A nanobody against a Brix domain-containing protein

The starting design is a nanobody (VHH) of 118 residues, modeled against a Brix domain-containing protein from Candidatus Micrarchaeota. The structures are computed rather than measured, so every effect on binding is a prediction.

Target sequence: MYTTSRYASTETRELAKKMAKEKEEPYTARGKKTIDQLVDFARRKGEENITVVEEHEKKPTTFALIQIDELGRWKWKRG

Starting design: EVQLVESGGGLVQPGGSLRLSCAASGYTSSIDRTGWYRQAPGKGREFVAAIYLLDITSYADSVKGRFTISRDNSKNTVYLQMNSLRAEDTAVYYCAATRITSTITTYWGQGTQVTVSS

Predicted structure:
């Protein structure tokens, strides 16, 4: 599942949507969602990973991964 | 594994042009992003440009309008066309490829020197 960092620029949100479509994965807007809320949404969609498109100076520059286990516990993984 | 080899660096005068190549080999399927970074002496590595899935591109403000990133999938090669070069573009240019699966993996090339001098 794809989302962005909080307060992401239009460019970053559009990239996340396009990557989600290409990967045939859901996209959700970040908005004010907590990580726990993102994880609950991902699990309802049957997703075990959340790819977060992060920005620097309003440009999409990096990715972070939230990994979700069978018990719904989560951890960050950064590349 | 993925191996990246940069080429096309060299010495040019201000206002000149260079084309960098990043040739990928090994297991290159499902690469999500290929980007160029540069590092000048005594400075940190900075973002230059990236190409994503569906040929979506992003540029640092300092190079926008002068540099163009592109891809030839038949050659597993990403290019950086650098026009209107300036002295401040002098750096080692690194190629990086990112794959996103259940983890995030980034592969780096060894770099190619670009020198812009009179």
């Amino acid at each position: 599942m794809y989302t962005t960092s909080r307060y992401a620029s239009t460019e970053t949100r559009e990239l996340a949507k396009k990557m989600a479509k290409e990967k045939e994965e859901p996209y959700t807007a970040r908005g004010k969602k907590t990580i726990d809320q993102l994880v609950d949404f991902a699990r309802r969609k049957g997703e075990e990973n959340i790819t977060v498109v992060e920005e620097h100076e309003k440009k999409p520059t990096t990715f972070a991964l939230i990994q979700i286990d069978e018990l719904g516990r989560w951890k960050w993984k950064r590349g | 594994e993925v191996q990246l080899v940069e080429s096309g660096g060299g010495l040019v005068q201000p206002g000149g042009s260079l084309r960098l190549s990043c040739a990928a080999s090994g297991y290159t399927s499902s690469i999500d992003r290929t980007g160029w970074y540069r590092q000048a002496p005594g400075k940190g590595r900075e973002f230059v440009a990236a190409i994503y899935l569906l040929d979506i591109t992003s540029y640092a403000d300092s190079v926008k309008g002068r540099f163009t990133i592109s891809r030839d999938n038949s050659k597993n090669t990403v290019y950086l066309q650098m026009n209107s070069l300036r002295a401040e573009d002098t750096a080692v240019y690194y190629c990086a490829a990112t794959r996103i699966t259940s983890t995030i993996t980034t592969y780096w090339g060894q770099g190619t020197q670009v020198t812009v001098s009179s």

Residues are numbered sequentially along each chain, not by an antibody scheme. The binder lies across a target helix and the neighboring strands. From CDR1, D32 forms a salt bridge with target K23, while R33 hydrogen-bonds to the backbone of target T61 and rests on target F63. From CDR2, Y52 spans target L15 and F63, and L53 and I56 lie along the helix. From CDR3, I100 packs on target T51 and F63, and I104 on target F63, A64, L65 and G79. The framework adds a salt bridge between binder D61 and target K59.

1. The first variant changes Y to F at position 52, I to T at position 56 and T to N at position 103. It ranks far higher than the starting design. In CDR2, F52 gives up a hydrogen bond to the target backbone but adds packing on target P60 and T61, still touching L15 and F63. The smaller T56 keeps target L15 and leaves K18. In CDR3, N103 rests on target K77 without the former hydrogen bond. A nonpolar ring may suit the largely hydrophobic patch under position 52, although the three effects cannot be separated here. All three mutations are carried forward.

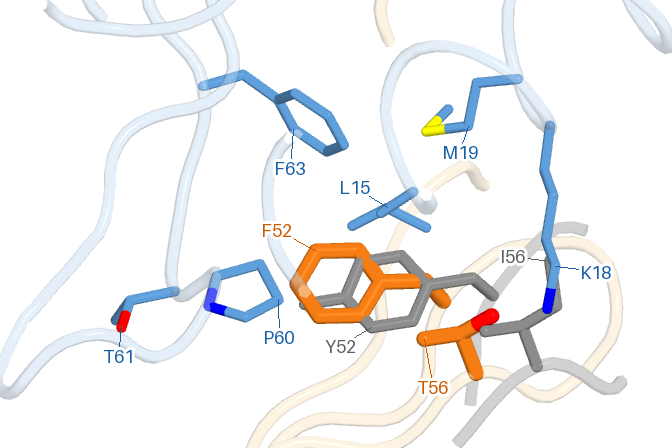
Y to F at position 52 and I to T at position 56 near target L15, K18, P60, T61 and F63, with old side chains in gray, new ones in orange and target residues in blue. In every panel, a dashed line is a polar contact in that particular model; a bond that most other predictions lack is treated as absent in the text.

2. Changing T to E at position 98, in CDR3, is computed to be unfavorable. The threonine only grazes target F63, and the glutamate does little more, brushing target T62 and F63. Elsewhere, binder D61 loses a backbone hydrogen bond to target E57, and binder I104 trades target K77 for A64. A charge with no partner may be costly here, but the contacts give no firm explanation. T98 stays.

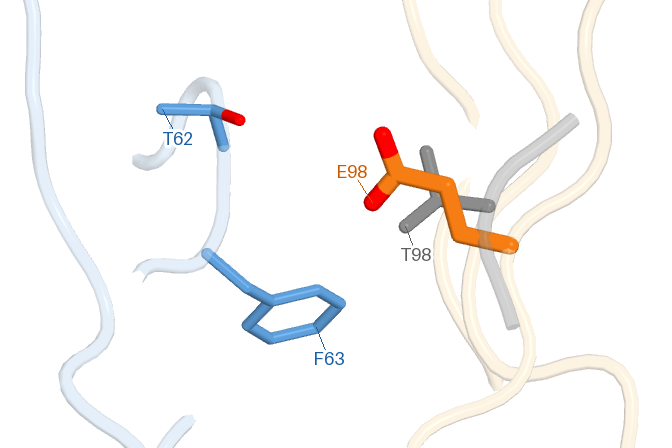
T to E at position 98, beside target T62 and F63.

3. This variant combines R to K at position 33, F to R at position 52 and T to I at position 56. It scores far below the best design so far, and no reliable binding pose emerges. The original residues cover target L15, P60, T61 and F63. Putting a charged arginine on that patch is a plausible cause, but the other mutations may contribute. None is kept.

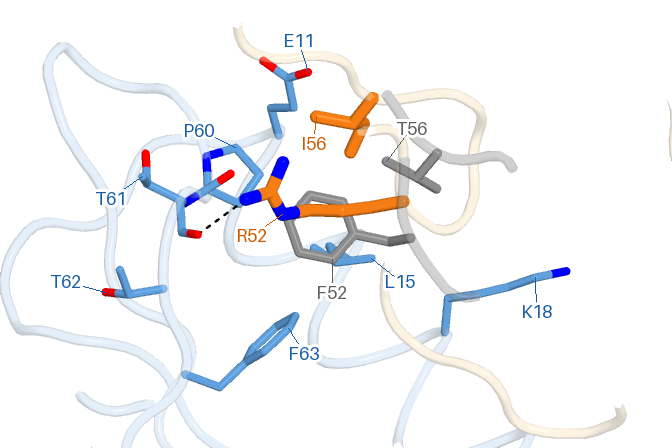
F to R at position 52 and T to I at position 56, with target L15, K18, P60 and F63.

4. With R to Q at position 33, predicted affinity increases. Both side chains of this CDR1 position pack on target F63, but glutamine also recovers the hydrogen bond to the T61 backbone that arginine made in the starting design and has since lost. Binder T106 gains contact with target G79 as well. A shorter, neutral amide seems to fit the exposed backbone better, and Q33 joins the best design so far.

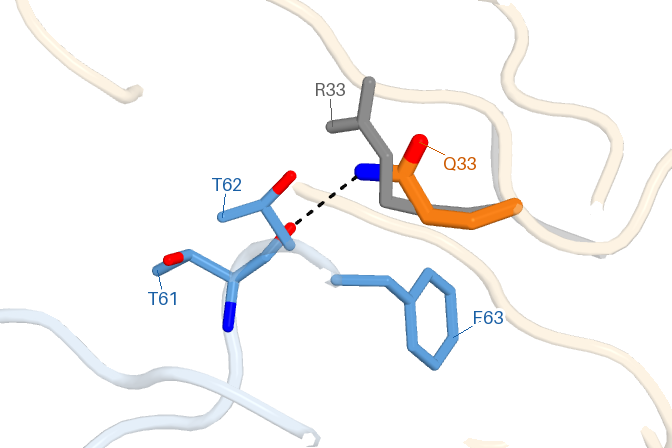
R to Q at position 33, next to target T61, T62 and F63.

5. The variant with L to Y at position 53, in CDR2, ranks lower. Leucine lightly touches M19, E22 and K23 on the target helix, whereas tyrosine packs on E22 and hydrogen-bonds to it. The added contacts do not explain the decline, though a hydrogen bond may earn little when both partners must give up water to form it. L53 is retained.

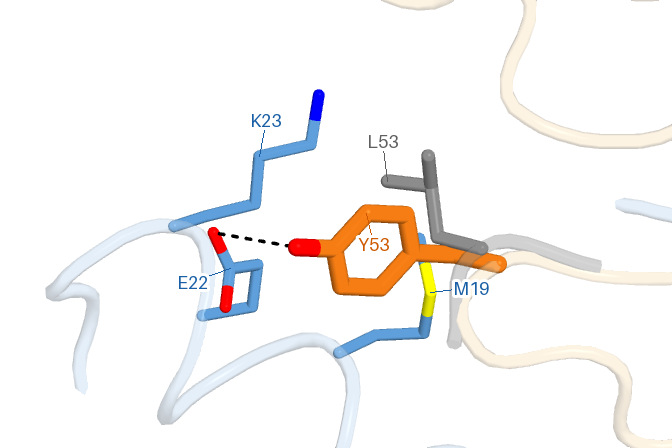
L to Y at position 53, facing target M19, E22 and K23.

6. Changing Y to D at position 59 leaves predicted affinity essentially unchanged. This CDR2 tyrosine scarcely reaches target K59, and aspartate forms a salt bridge with it. The lysine already pairs with binder D61, which may be why another acidic partner adds so little. The design keeps its tyrosine.

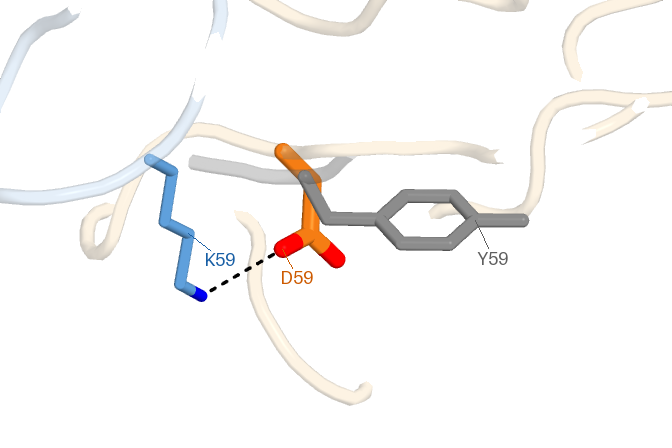
Y to D at position 59, beside target K59.

7. Next come F to Y at position 52, S to N at position 58 and I to F at position 104. Together they are predicted to impair binding severely, and the model cannot place the binder with confidence. The mutations disturb both F52 and S58 near target P60, where the serine hydrogen-bonds to the backbone, and the broad contact of I104 with target F63, L65 and K77 to G79. Tyrosine at position 52 was compatible with the starting pose, so suspicion leans toward the other mutations or the combination. All are discarded.

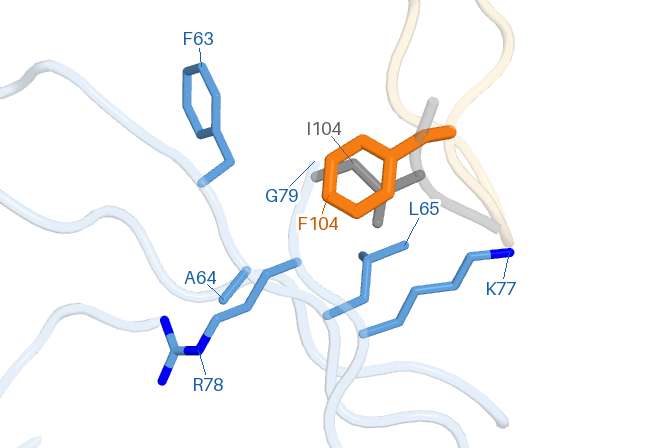
I to F at position 104, among target F63, L65, K77, R78 and G79.

8. A variant with A to L at position 50, S to M at position 58 and I to F at position 100 ranks far lower and has no dependable pose. In the best design so far, A50 just reaches target T61, S58 sits against target P60, and I100 lies on target T51 and F63. Every replacement is larger, and methionine cannot make the serine's side-chain hydrogen bond. Crowding is a reasonable inference, though it cannot be assigned to one position. The earlier residues remain.

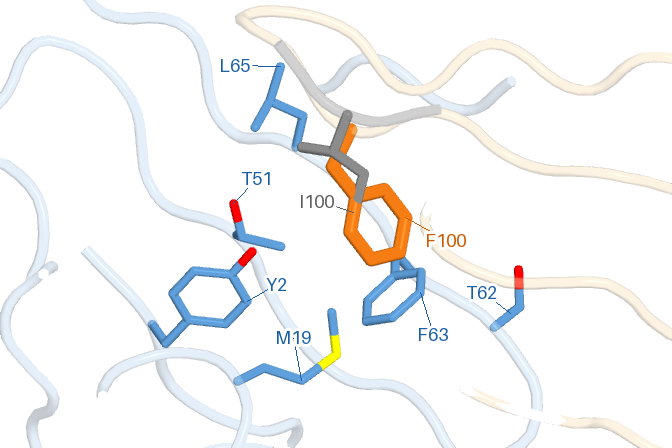
I to F at position 100 near target T51, F63 and L65, with the variant laid onto the earlier design's pose.

9. Reverting N to T at position 103 scores level with the best design so far. Asparagine packs on target K77, while threonine only skims target L65, Q67 and K77. This CDR3 position appears indifferent between the two, which suggests that the gain in variant 1 comes mainly from position 52, position 56 or both. N103 stays.

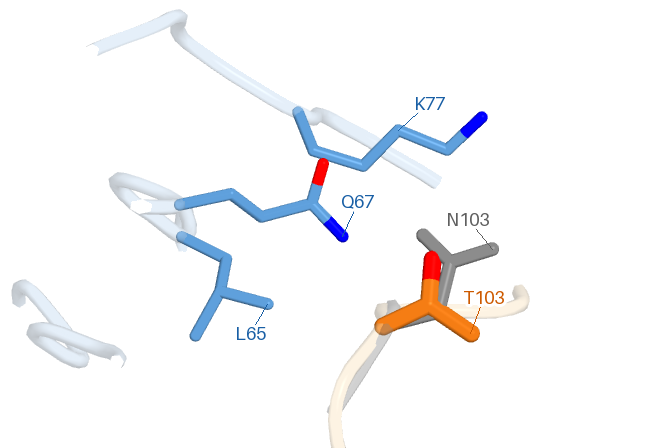
N to T at position 103, near target L65, Q67 and K77.

10. The mutation I to L at position 100 is computed to be about neutral. Both isomers pack on target T51 and F63, so this CDR3 site seems to accept an aliphatic side chain of this size with either branching pattern. I100 is left in place.

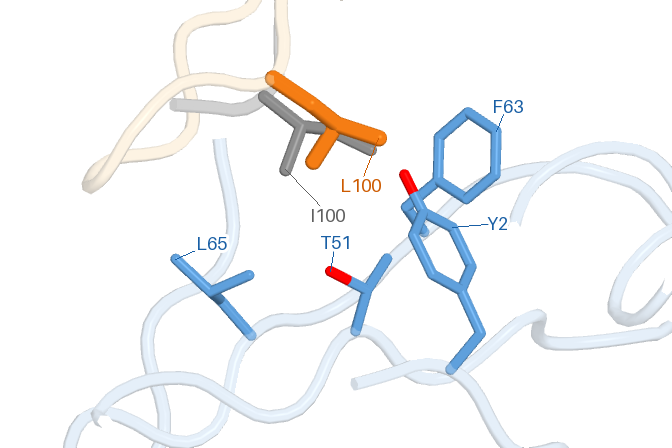
I to L at position 100, against target T51 and F63.

11. Combining D to Y at position 32, F to H at position 52 and I to E at position 104 is computed to be strongly unfavorable, and the pose becomes uncertain. The variant removes the acid that pairs with target K23 and puts polar or charged groups in place of two hydrophobic side chains that meet target F63. Any of these changes could matter, and none is carried forward.

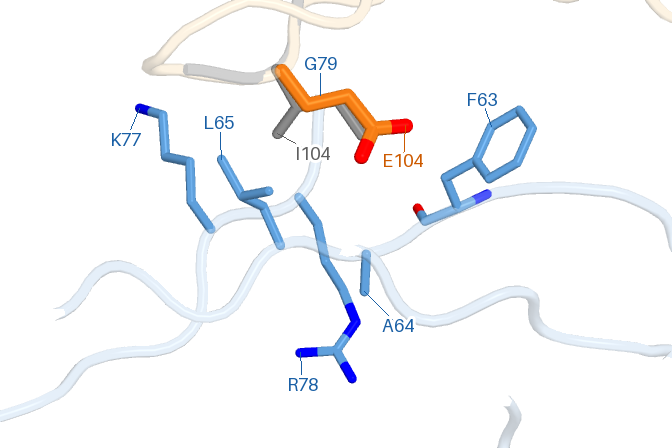
I to E at position 104 near target F63, L65 and K77, with the variant laid onto the earlier design's pose.

12. With D to L at position 32 alone, predicted affinity decreases. Aspartate packs on target M19 and forms the salt bridge with K23. Leucine touches target M19, K23 and F63 but cannot pair with the charge, and binder I100 slips off target T51. The extra nonpolar contact apparently fails to repay these losses, so D32 remains.

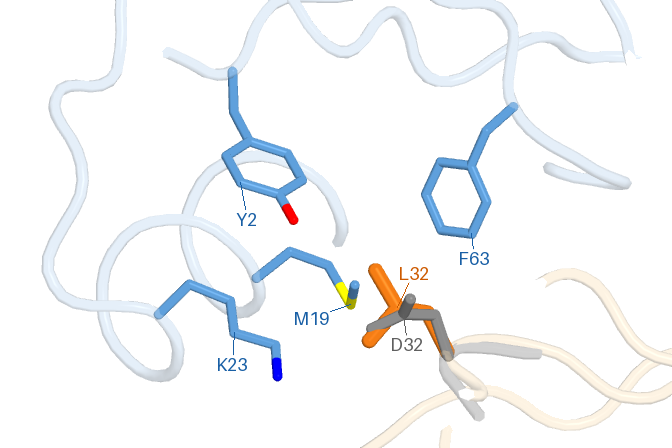
D to L at position 32, with target M19, K23 and F63.

13. Made on its own, I to F at position 104 scores far below the best design so far. The ring still covers target F63, L65, R78 and G79, and reaches A64 in place of K77. Elsewhere, the salt bridge from binder D61 to target K59 disappears, as does the contact of binder T106 with target G79. The bulkier side chain may shift the whole binder, and it could account for much of the decline in variant 7. I104 is retained.

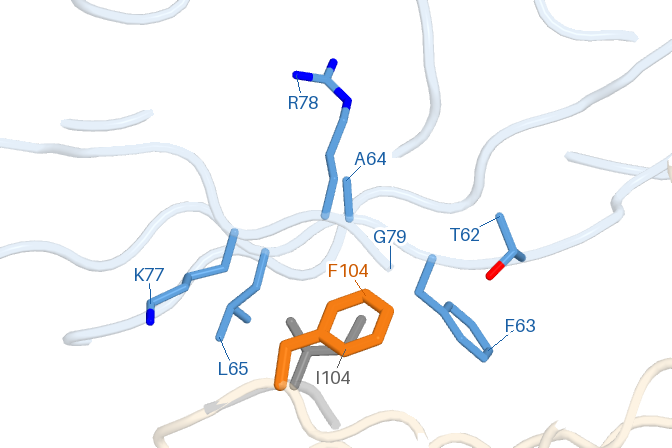
I to F at position 104, with target F63, A64, L65, K77, R78 and G79.

14. The variant with I to T at position 104 also ranks far lower. Threonine loses the isoleucine's packing and makes only a backbone-to-backbone hydrogen bond with target G79. Binder S102, T106 and L54 lose their contacts with target Q67, G79 and E22, respectively. Taken with variant 13, this suggests that the site needs both hydrophobic character and a close fit in size. Isoleucine again stays.

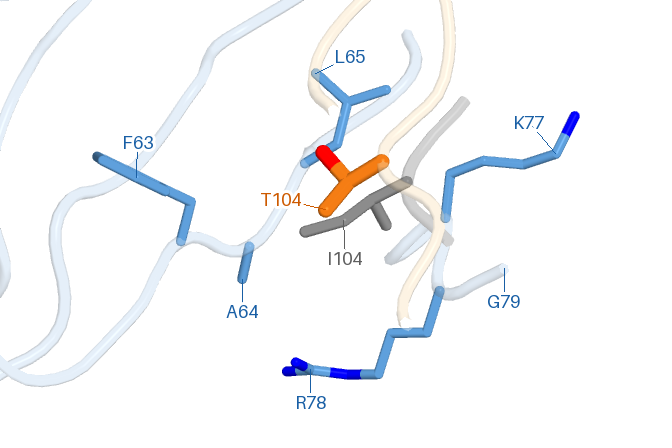
I to T at position 104, near target F63, L65 and G79.

15. Within CDR2, A to S at position 50, L to R at position 54 and S to E at position 58 together are predicted to impair binding greatly. Neither S50 nor R54 holds a steady contact, whereas L54 packed on target E22. E58 loses the hydrogen bond to target P60 and brings its negative charge close to target E11. Binder Q33 and F52 also lose their hold on target T61. Repulsion is a plausible contributor, though it is not isolated, and the variant is set aside.

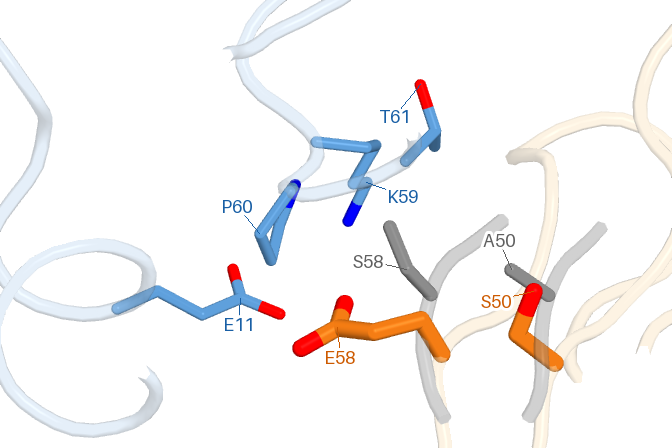
S to E at position 58 and A to S at position 50, with target E11, K59, P60 and T61.

16. Changing L to V at position 54 scores far above the best design so far. Leucine packs only on target E22, whereas valine lies against K18, M19 and E22. Binder S58 no longer packs on target P60 but keeps its hydrogen bond there. The compact, branched side chain probably nestles more closely between turns of the helix. V54 is carried forward.

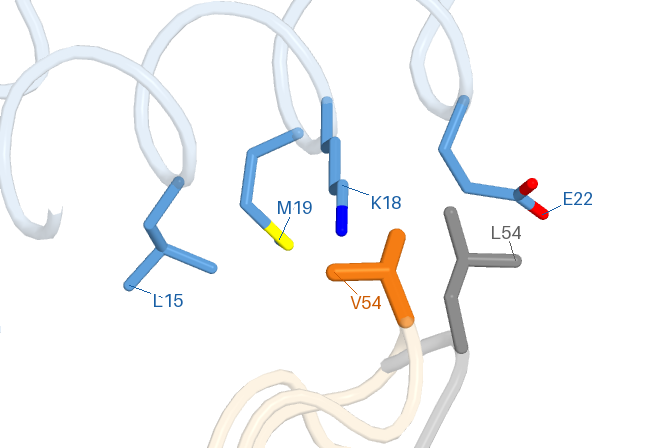
L to V at position 54, against target L15, K18, M19 and E22.

The best design overall carries Q33, F52, V54, T56 and N103. It ranks far higher than the starting design, and its interface is predicted with confidence.

Final design: EVQLVESGGGLVQPGGSLRLSCAASGYTSSIDQTGWYRQAPGKGREFVAAIFLVDTTSYADSVKGRFTISRDNSKNTVYLQMNSLRAEDTAVYYCAATRITSNITTYWGQGTQVTVSS

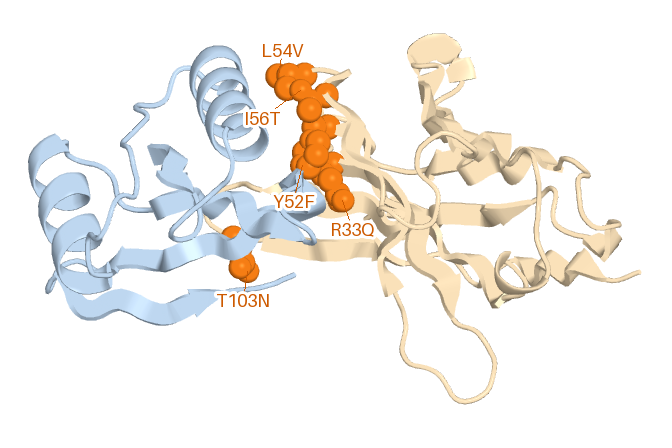
The final complex, with the target in pale blue, the binder in pale orange and the side chains that differ from the start as orange spheres.

The predictions favor a binder that surrounds target F63 with well-fitted side chains. Isoleucine at binder position 104 covers the patch running from F63 and L65 to the target's last residues, and either isoleucine or leucine serves at position 100. Phenylalanine at position 52 bridges target L15 and the strand, with threonine at 56 beside it, although these two were favored only as part of a group. Against the target helix, the models prefer aliphatic residues: valine at position 54 and leucine at 53.

The favored polar contacts are specific ones: aspartate at binder position 32 for target K23, and glutamine at 33 for the T61 backbone. Serine at 58 bonds to the target P60 backbone, and every variant replacing it ranks far lower, though always with other mutations present. Binder positions 59 and 103 tolerate the alternatives tried. The predictions argue against an aromatic or small polar residue at position 104, tyrosine at 53, glutamate at 98 and leucine in place of the acid at 32. Less certainly, they discourage charge at position 52 and an acid near target E11. An added hydrogen bond or salt bridge does not by itself raise predicted affinity.